# Side-chain replacements in a minibinder against a DUF4873 protein

The target is the DUF4873 domain-containing protein of *Streptomonospora salina*.

Target sequence: MSGMGDDEEEYHGPATVVAGGAEAAVEVHVSGHFDPLVGGYRWVGRISADPAVDAAYAAGDTAAVVRTPDGYAAEGKLTETNVWGGYRIVGTGTPPFAVPQVAPDD

Starting minibinder: SVKEEIEEALEEFMEEVEKLFPKLKKKVEKFKKTAKEYRKYLFENVSDELLKLFLKYVKLIHKSFKKNADRNITIKEVYWDLEEAYKRVIKEAN

Structure prediction before any mutation:
């Protein structure tokens, strides 16, 4: 089960974004894949338009934490606005959503 | 006609996507198929006014794609833009 597939894990739904010390309730779409060359996950997403995120981005506070339901969270970087008035975000490591596991039983 | 304009705009966008991702032929073909399915559904089901809105969105996402082509954008992000354009038109139709 090495990384033969091109499937990407993703989440689309509600999230909380923390940027510039402010919390915002937003909708996100995030997708990630394991990069075997780095030995870790990489992820990209978009965050729906929100005035608090606008303020943080305008101030240069581009570090943002994305929290999704069930306790998942990850920090990424706001890289630019999108045509829909929201933001692109990129990150590395564990993404801010549940990644399916190949788990042996207990 | 607005339908002809949409066909031309989508073809131009699909050509640019194919050009940016030459090593992802399977994913590019899926993108093209999705775009054609969205076009077909909209042509059959929404008003010309809403087709003009879709045309506007296609031009916006294509312009953004060209502006950002050298920033390591992913084909998944291109899919998200196309899907968002489609969903916004459907939302206005309902």
């Amino acid at each position: 089960m090495s990384g033969m597939g091109d499937d990407e894990e993703e989440y689309h739904g509600p999230a909380t974004v923390v940027a510039g010390g402010a919390e915002a309730a937003v909708e996100v779409h995030v997708s990630g894949h394991f990069d075997p060359l780095v030995g870790g996950y990489r992820w990209v997403g978009r965050i729906s338009a929100d005035p608090a995120v606008d303020a943080a981005y305008a101030a240069g506070d581009t570090a943002a934490v994305v929290r999704t339901p069930d306790g998942y969270a990850a920090e990424g970087k706001l890289t630019e606005t999108n045509v829909w008035g929201g933001y692109r975000i990129v990150g590395t490591g564990t993404p801010p959503f549940a990644v399916p596991q190949v788990a042996p039983d207990d | 006609s607005v339908k002809e304009e949409i066909e031309e705009a989508l073809e131009e966008f699909m050509e640019e996507v194919e050009k940016l991702f030459p090593k992802l032929k399977k994913k590019v073909e899926k993108f093209k198929k999705t775009a054609k399915e969205y076009r077909k559904y909209l042509f059959e089901n929404v008003s010309d006014e809403l087709l003009k809105l879709f045309l506007k969105y296609v031009k916006l996402i294509h312009k953004s794609f060209k502006k950002n082509a050298d920033r390591n954008i992913t084909i998944k992000e291109v899919y998200w833009d196309l899907e968002e354009a489609y969903k916004r038109v459907i939302k206005e139709a309902n």

All structures and changes in binding described here come from computation, not measurement.

## N68I+R71K

This design ranks better than the starting minibinder. In helix 3, binder N68 only grazes target E80, whereas I68 packs against it, plausibly using the glutamate's nonpolar stem. In the following loop, binder R71 brushes target E80 and R88, while K71 forms a backbone hydrogen bond with that arginine. Either replacement could supply the gain. Both are kept, and the design becomes the parent, the base for further replacements.

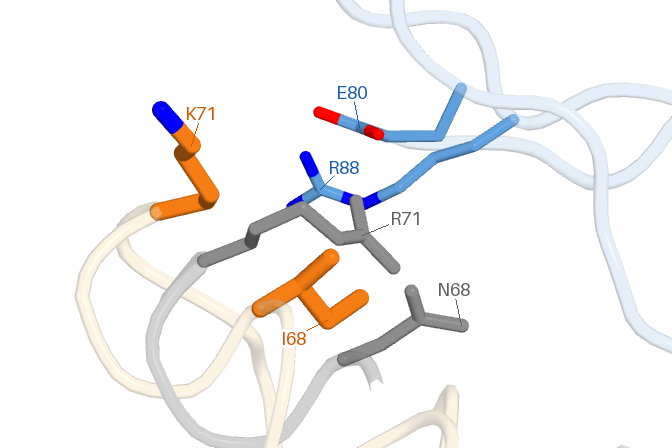
N68I+R71K beside target E80 and R88, with old side chains in gray, new ones in orange and target residues in blue. Only one of the repeated predictions is pictured each time, with dashes for its possible hydrogen bonds; the discussion ignores those that don't recur across predictions.

## Y57L

Y57L is inferior to the parent by the score. Both side chains rest against target W84 from helix 3, but with leucine, binder A85 loses its contact with that tryptophan. A new backbone hydrogen bond between binder N72 and target R88 does not make up the difference. The broad tyrosine ring may enclose the indole better, and Y57 stays.

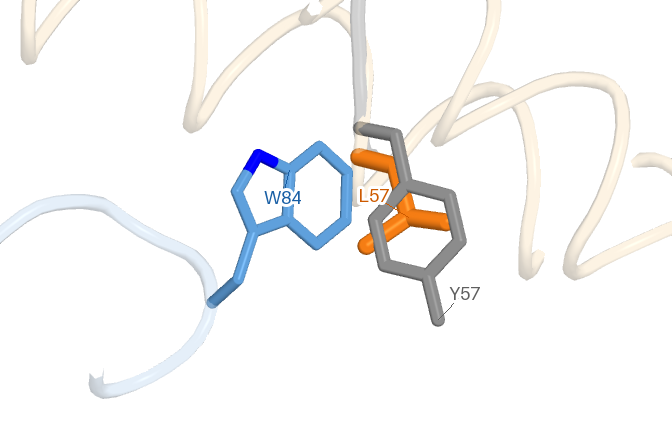
Y57L and target W84.

## S64Y

With S64Y, the design is expected to be a stronger binder than the parent. The short serine in helix 3 hardly reaches target V83, whereas tyrosine lies against both target N82 and V83. The ring probably buries surface that serine leaves open, extending the packing next to target W84. This design becomes the parent.

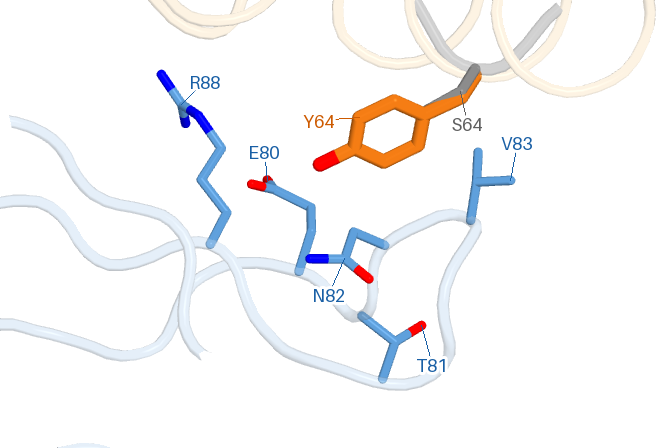
S64Y with target E80, T81, N82, V83 and R88.

## Y64M+K76R

The pair ranks far worse than the parent. Binder M64 still contacts target N82 and V83. In helix 4, binder R76 keeps lysine's packing against target E8, but the salt bridge moves from target E10 to E8. A flexible methionine may substitute poorly for a flat ring, although the contacts do not explain so large a drop or assign it to either replacement. Neither is kept.

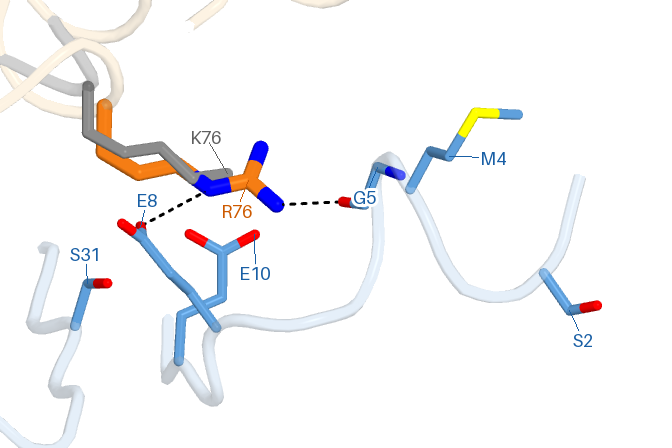
K76R near target E8, E10 and S31.

## Y64K+R88Y

By the score, this design is far inferior, and the parent stands. Binder K64 retains the contacts with target N82 and V83 but brings a charge near the nonpolar valine. In helix 4, the binder's own R88 lies against target W84, whereas Y88 finds no stable partner. Binder I61 also loses its packing with target W84, and binder K71 and W80 lose hydrogen bonds to target R88 and E10, respectively. Either replacement could cause this wider loosening.

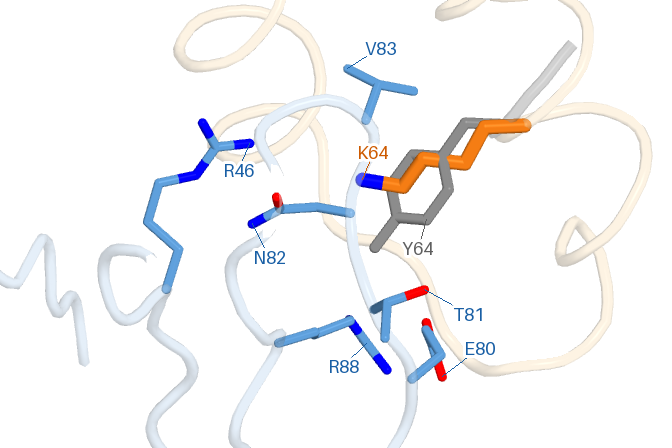
Y64K among target residues including N82 and V83.

## L60F+A85I

L60F+A85I is expected to be a much weaker binder and is discarded. Binder L60 in helix 3 packs against target V83, yet the larger phenylalanine scarcely meets it, perhaps because the rigid ring fits the space poorly. In helix 4, binder I85 contacts target W84 as alanine does. This design alone cannot separate the two effects.

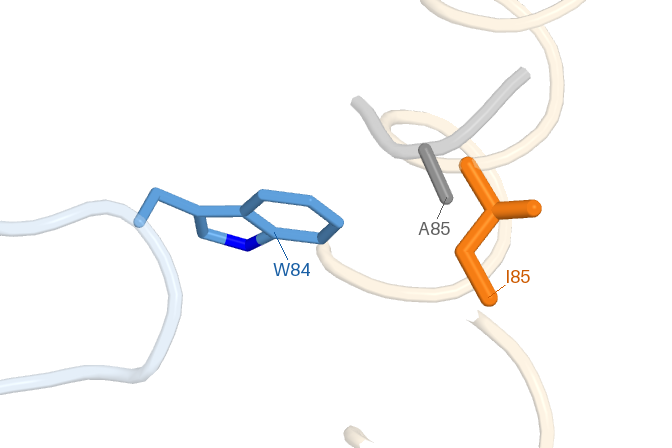
A85I next to target W84.

## I61V+K87R

This design ranks worse, leaving the parent unchanged. Binder V61 in helix 3 still meets target W84, while R87 in helix 4 gives up lysine's marginal contact with target H12. Around target R46, binder E77 gains packing and a salt bridge, but binder W80 loses a backbone hydrogen bond and binder E84 a salt bridge. Binder Y64 gains a hydrogen bond to the backbone of target T81, and binder L60 loses its packing with target V83. Even conservative replacements can evidently rearrange contacts elsewhere.

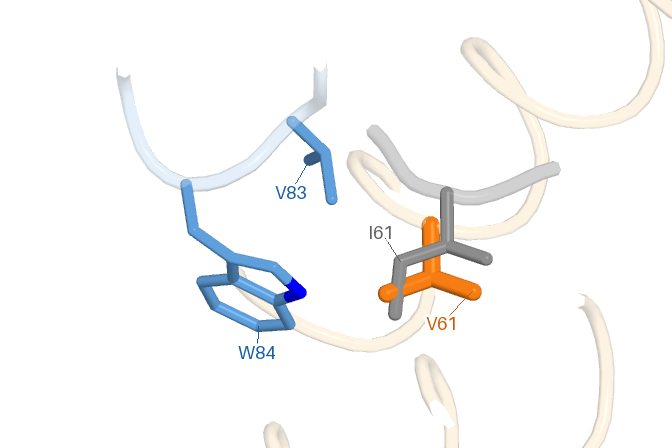
I61V with target V83 and W84.

## L60I+K76A

L60I+K76A ranks about level with the parent and is not adopted. Binder I60 preserves the aliphatic contact with target V83. Binder A76 loses lysine's packing with target E8 and salt bridge to target E10, and only skims target S31, while binder N72 gains a hydrogen bond to target D35. The salt bridge appears dispensable, possibly because water competes for those charges, though compensation cannot be excluded.

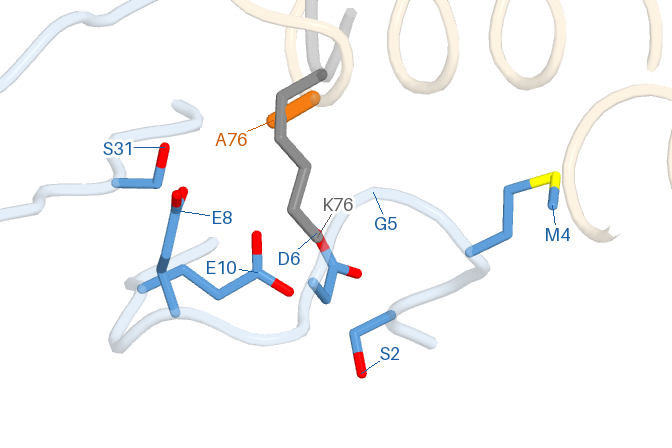
K76A near target E8, E10 and S31.

## I73L

The single replacement I73L is far inferior by the score. Binder I73, in the loop between helices 3 and 4, touches target R88 only lightly, and leucine makes similarly faint contact with target E80 and R88. The losses lie elsewhere: binder L60 and I68 no longer pack against target V83 and E80, and binder K71 loses its backbone hydrogen bond to target R88. The β-branched isoleucine may hold the loop and adjacent helix in position, and it is retained.

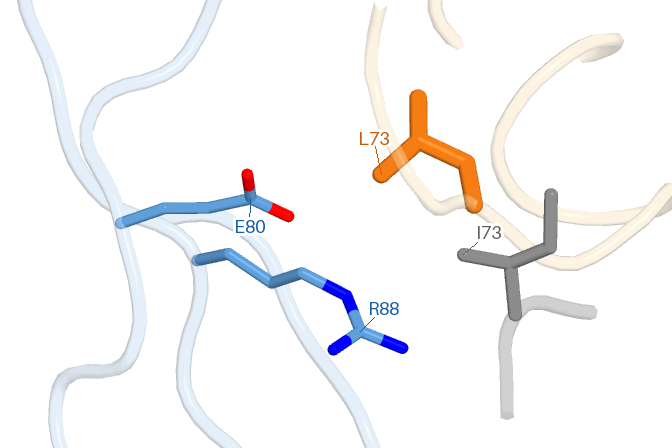
I73L beside target E80 and R88.

## I61V

On its own, I61V is expected to give a weaker binder than the parent. Valine, one carbon smaller, still contacts target W84. As in I61V+K87R, binder Y64 gains a hydrogen bond to the target T81 backbone, while target R46 loses its backbone hydrogen bond with binder W80 and its salt bridge with binder E84. These shifts therefore do not require K87R, and suggest that the larger side chain helps seat the binder. I61 stays.

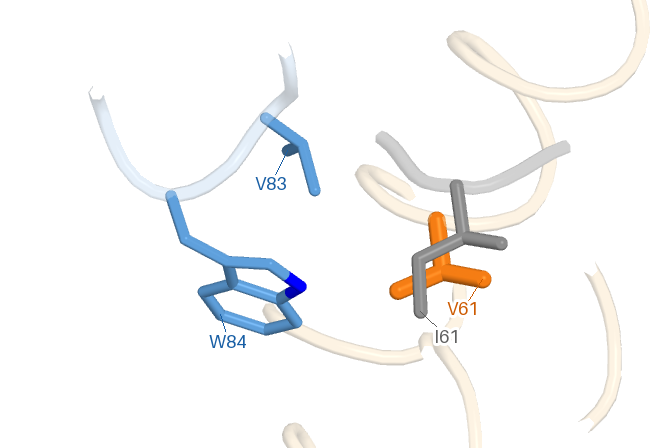
I61V alongside target V83 and W84.

## E84G

E84G ranks worse and is not kept. Binder E84 in helix 4 forms a salt bridge with target R46 and packs against target W84; glycine retains only a trace of the latter contact. Binder E77 now pairs with target R46 and binder Y64 bonds to the target T81 backbone, but binder I68 loses its packing with target E80, and binder W80 its backbone hydrogen bond with target R46. The missing side chain and glycine's low helix propensity may both contribute.

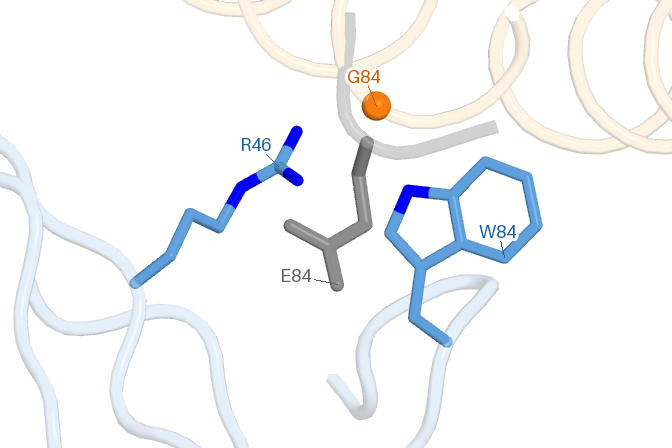
E84G with target R46 and W84.

## K71R

Restoring arginine at binder position 71 gives a design comparable to the parent by the score. The backbone hydrogen bond to target R88 persists, and an added salt bridge with target E80 brings no evident benefit. This points to N68I as the likely source of the gain in N68I+R71K. The parent keeps K71.

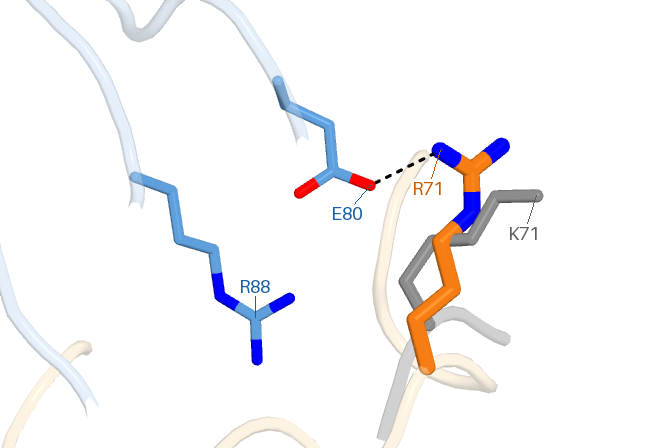
K71R next to target E80 and R88.

## N72Q+A85Y

This design ranks far worse and is set aside. In the parent, binder loop residue N72 forms backbone hydrogen bonds with target R42 and R88 and packs against the former, while binder A85 sits against target W84. The new design cannot be placed reliably on the target, so its contacts are unknown. Tyrosine might crowd the tryptophan, or glutamine might disturb the loop, but both ideas are conjecture.

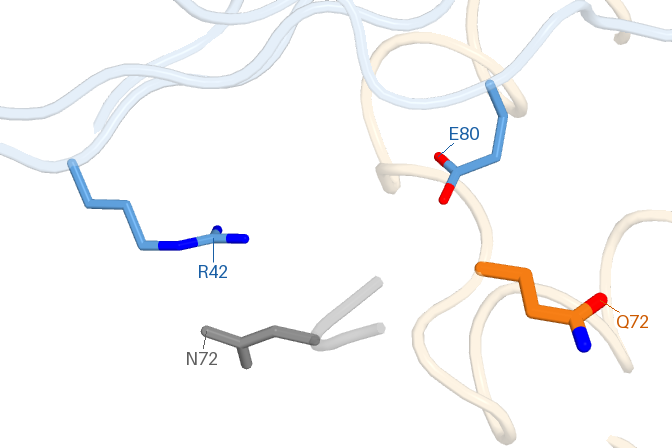
N72Q, superimposed on the parent's pose, with target R42 and E80.

## K76H+A85I

K76H+A85I is expected to bind about as well as the parent, which is retained. Binder H76 lacks the salt bridge to target E10 but packs against target E8 and S31. Binder I85 maintains contact with target W84, and binder T74 gains contact with target V44. Since isoleucine is tolerated here, L60F becomes the likelier cause of the drop in L60F+A85I.

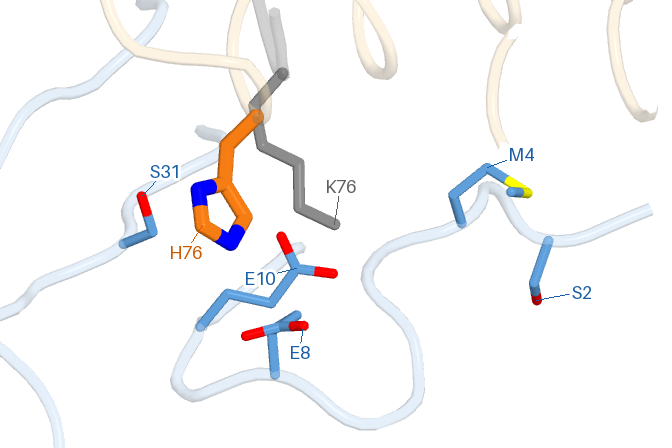
K76H near target E8, E10 and S31.

## K71E+E84D

The design is inferior by the score and is not carried forward. Binder E71 keeps the backbone hydrogen bond to target R88, and binder D84 keeps both the salt bridge to target R46 and the packing with target W84. Only binder L60's contact with target V83 disappears. Repulsion between binder E71 and target E80, or aspartate's shorter reach, could be responsible; the contacts do not settle it.

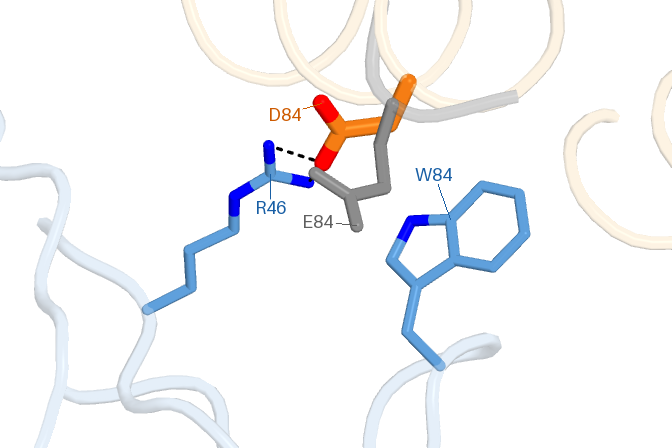
E84D beside target R46 and W84.

## K76N

K76N ranks about the same as the parent and is not adopted. Asparagine trades lysine's packing with target E8 and salt bridge to target E10 for hydrogen bonds to target E8 and S31, while binder W80 loses its hydrogen bond to target H29. Together with the alanine and histidine designs, this suggests that binder position 76 needs no positive charge.

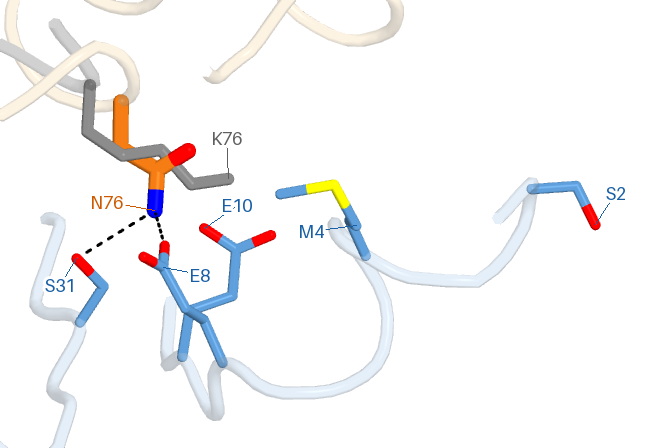
K76N with target E8, E10 and S31.

## W80K+E84L

A much weaker binder is expected from W80K+E84L, and the parent stands. From helix 4, binder W80 covers target H29, V30, S31, G45 and R46, with hydrogen bonds to target E10 and H29 and a backbone one to R46. Lysine offers only packing with target R46 and a salt bridge to target E10. Binder L84 contacts target R46 and W84 but cannot form a salt bridge, and binder A85 loses its packing with target W84.

New contacts from binder I68, K71 and T74 to target R88, E80 and V44, respectively, do not compensate. Losing the broad indole across the target's strands is a plausible cause, although neither replacement is tested alone.

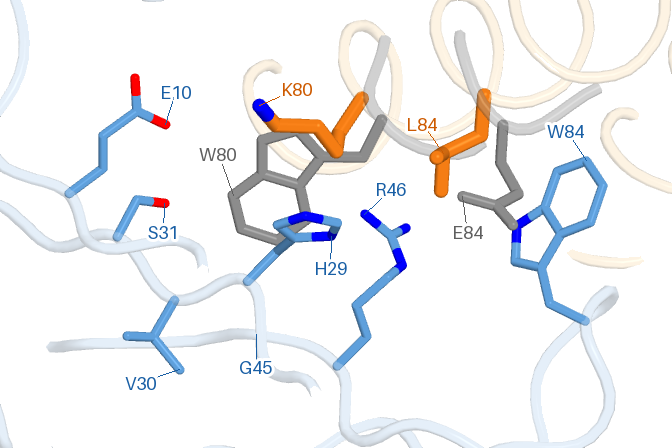
W80K+E84L with target E10, H29, V30, S31, G45, R46 and W84.

## Final design: S64Y+N68I+R71K

The best design overall carries S64Y+N68I+R71K. It ranks far better than the starting minibinder, and its interface is predicted with confidence.

Final sequence: SVKEEIEEALEEFMEEVEKLFPKLKKKVEKFKKTAKEYRKYLFENVSDELLKLFLKYVKLIHKYFKKIADKNITIKEVYWDLEEAYKRVIKEAN

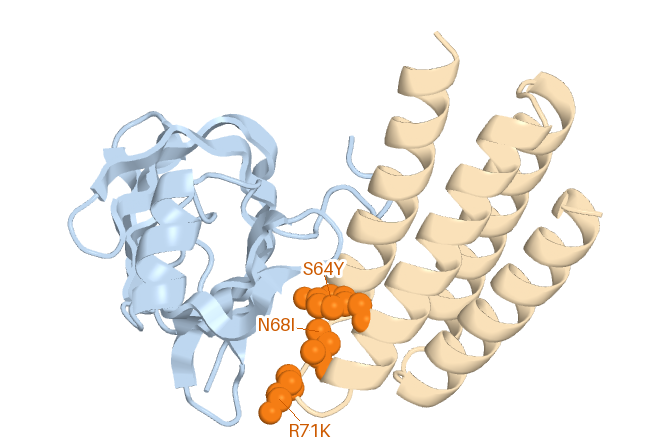
The final complex, with the target in pale blue, the binder in pale orange and side chains that differ from the start as orange spheres.

## What the predictions favor

The predictions favor enclosing target W84 with binder Y57, I61, D81, E84, A85 and R88. Along the adjoining target residues E80, N82 and V83, they favor an aromatic ring at binder position 64 and, less directly, aliphatic side chains at 60 and 68.

On the target's strands, the preferred design lays binder W80 across target H29 to S31, G45 and R46. Acidic side chains meet the arginines, with binder D81 and E84 pairing with target R46 and binder E77 with target R88. The binder loop adds backbone hydrogen bonds from N72 and from either lysine or arginine at 71, and favors isoleucine at 73 despite its slight contact. Binder position 76 accepts several side chains.

The binder replacements to avoid on direct evidence are Y57L, I61V, E84G and especially I73L. Designs with methionine or lysine at 64, phenylalanine at 60, lysine at 80 or tyrosine at 85 also rank far worse, although each carries a second replacement that may account for part or all of the loss.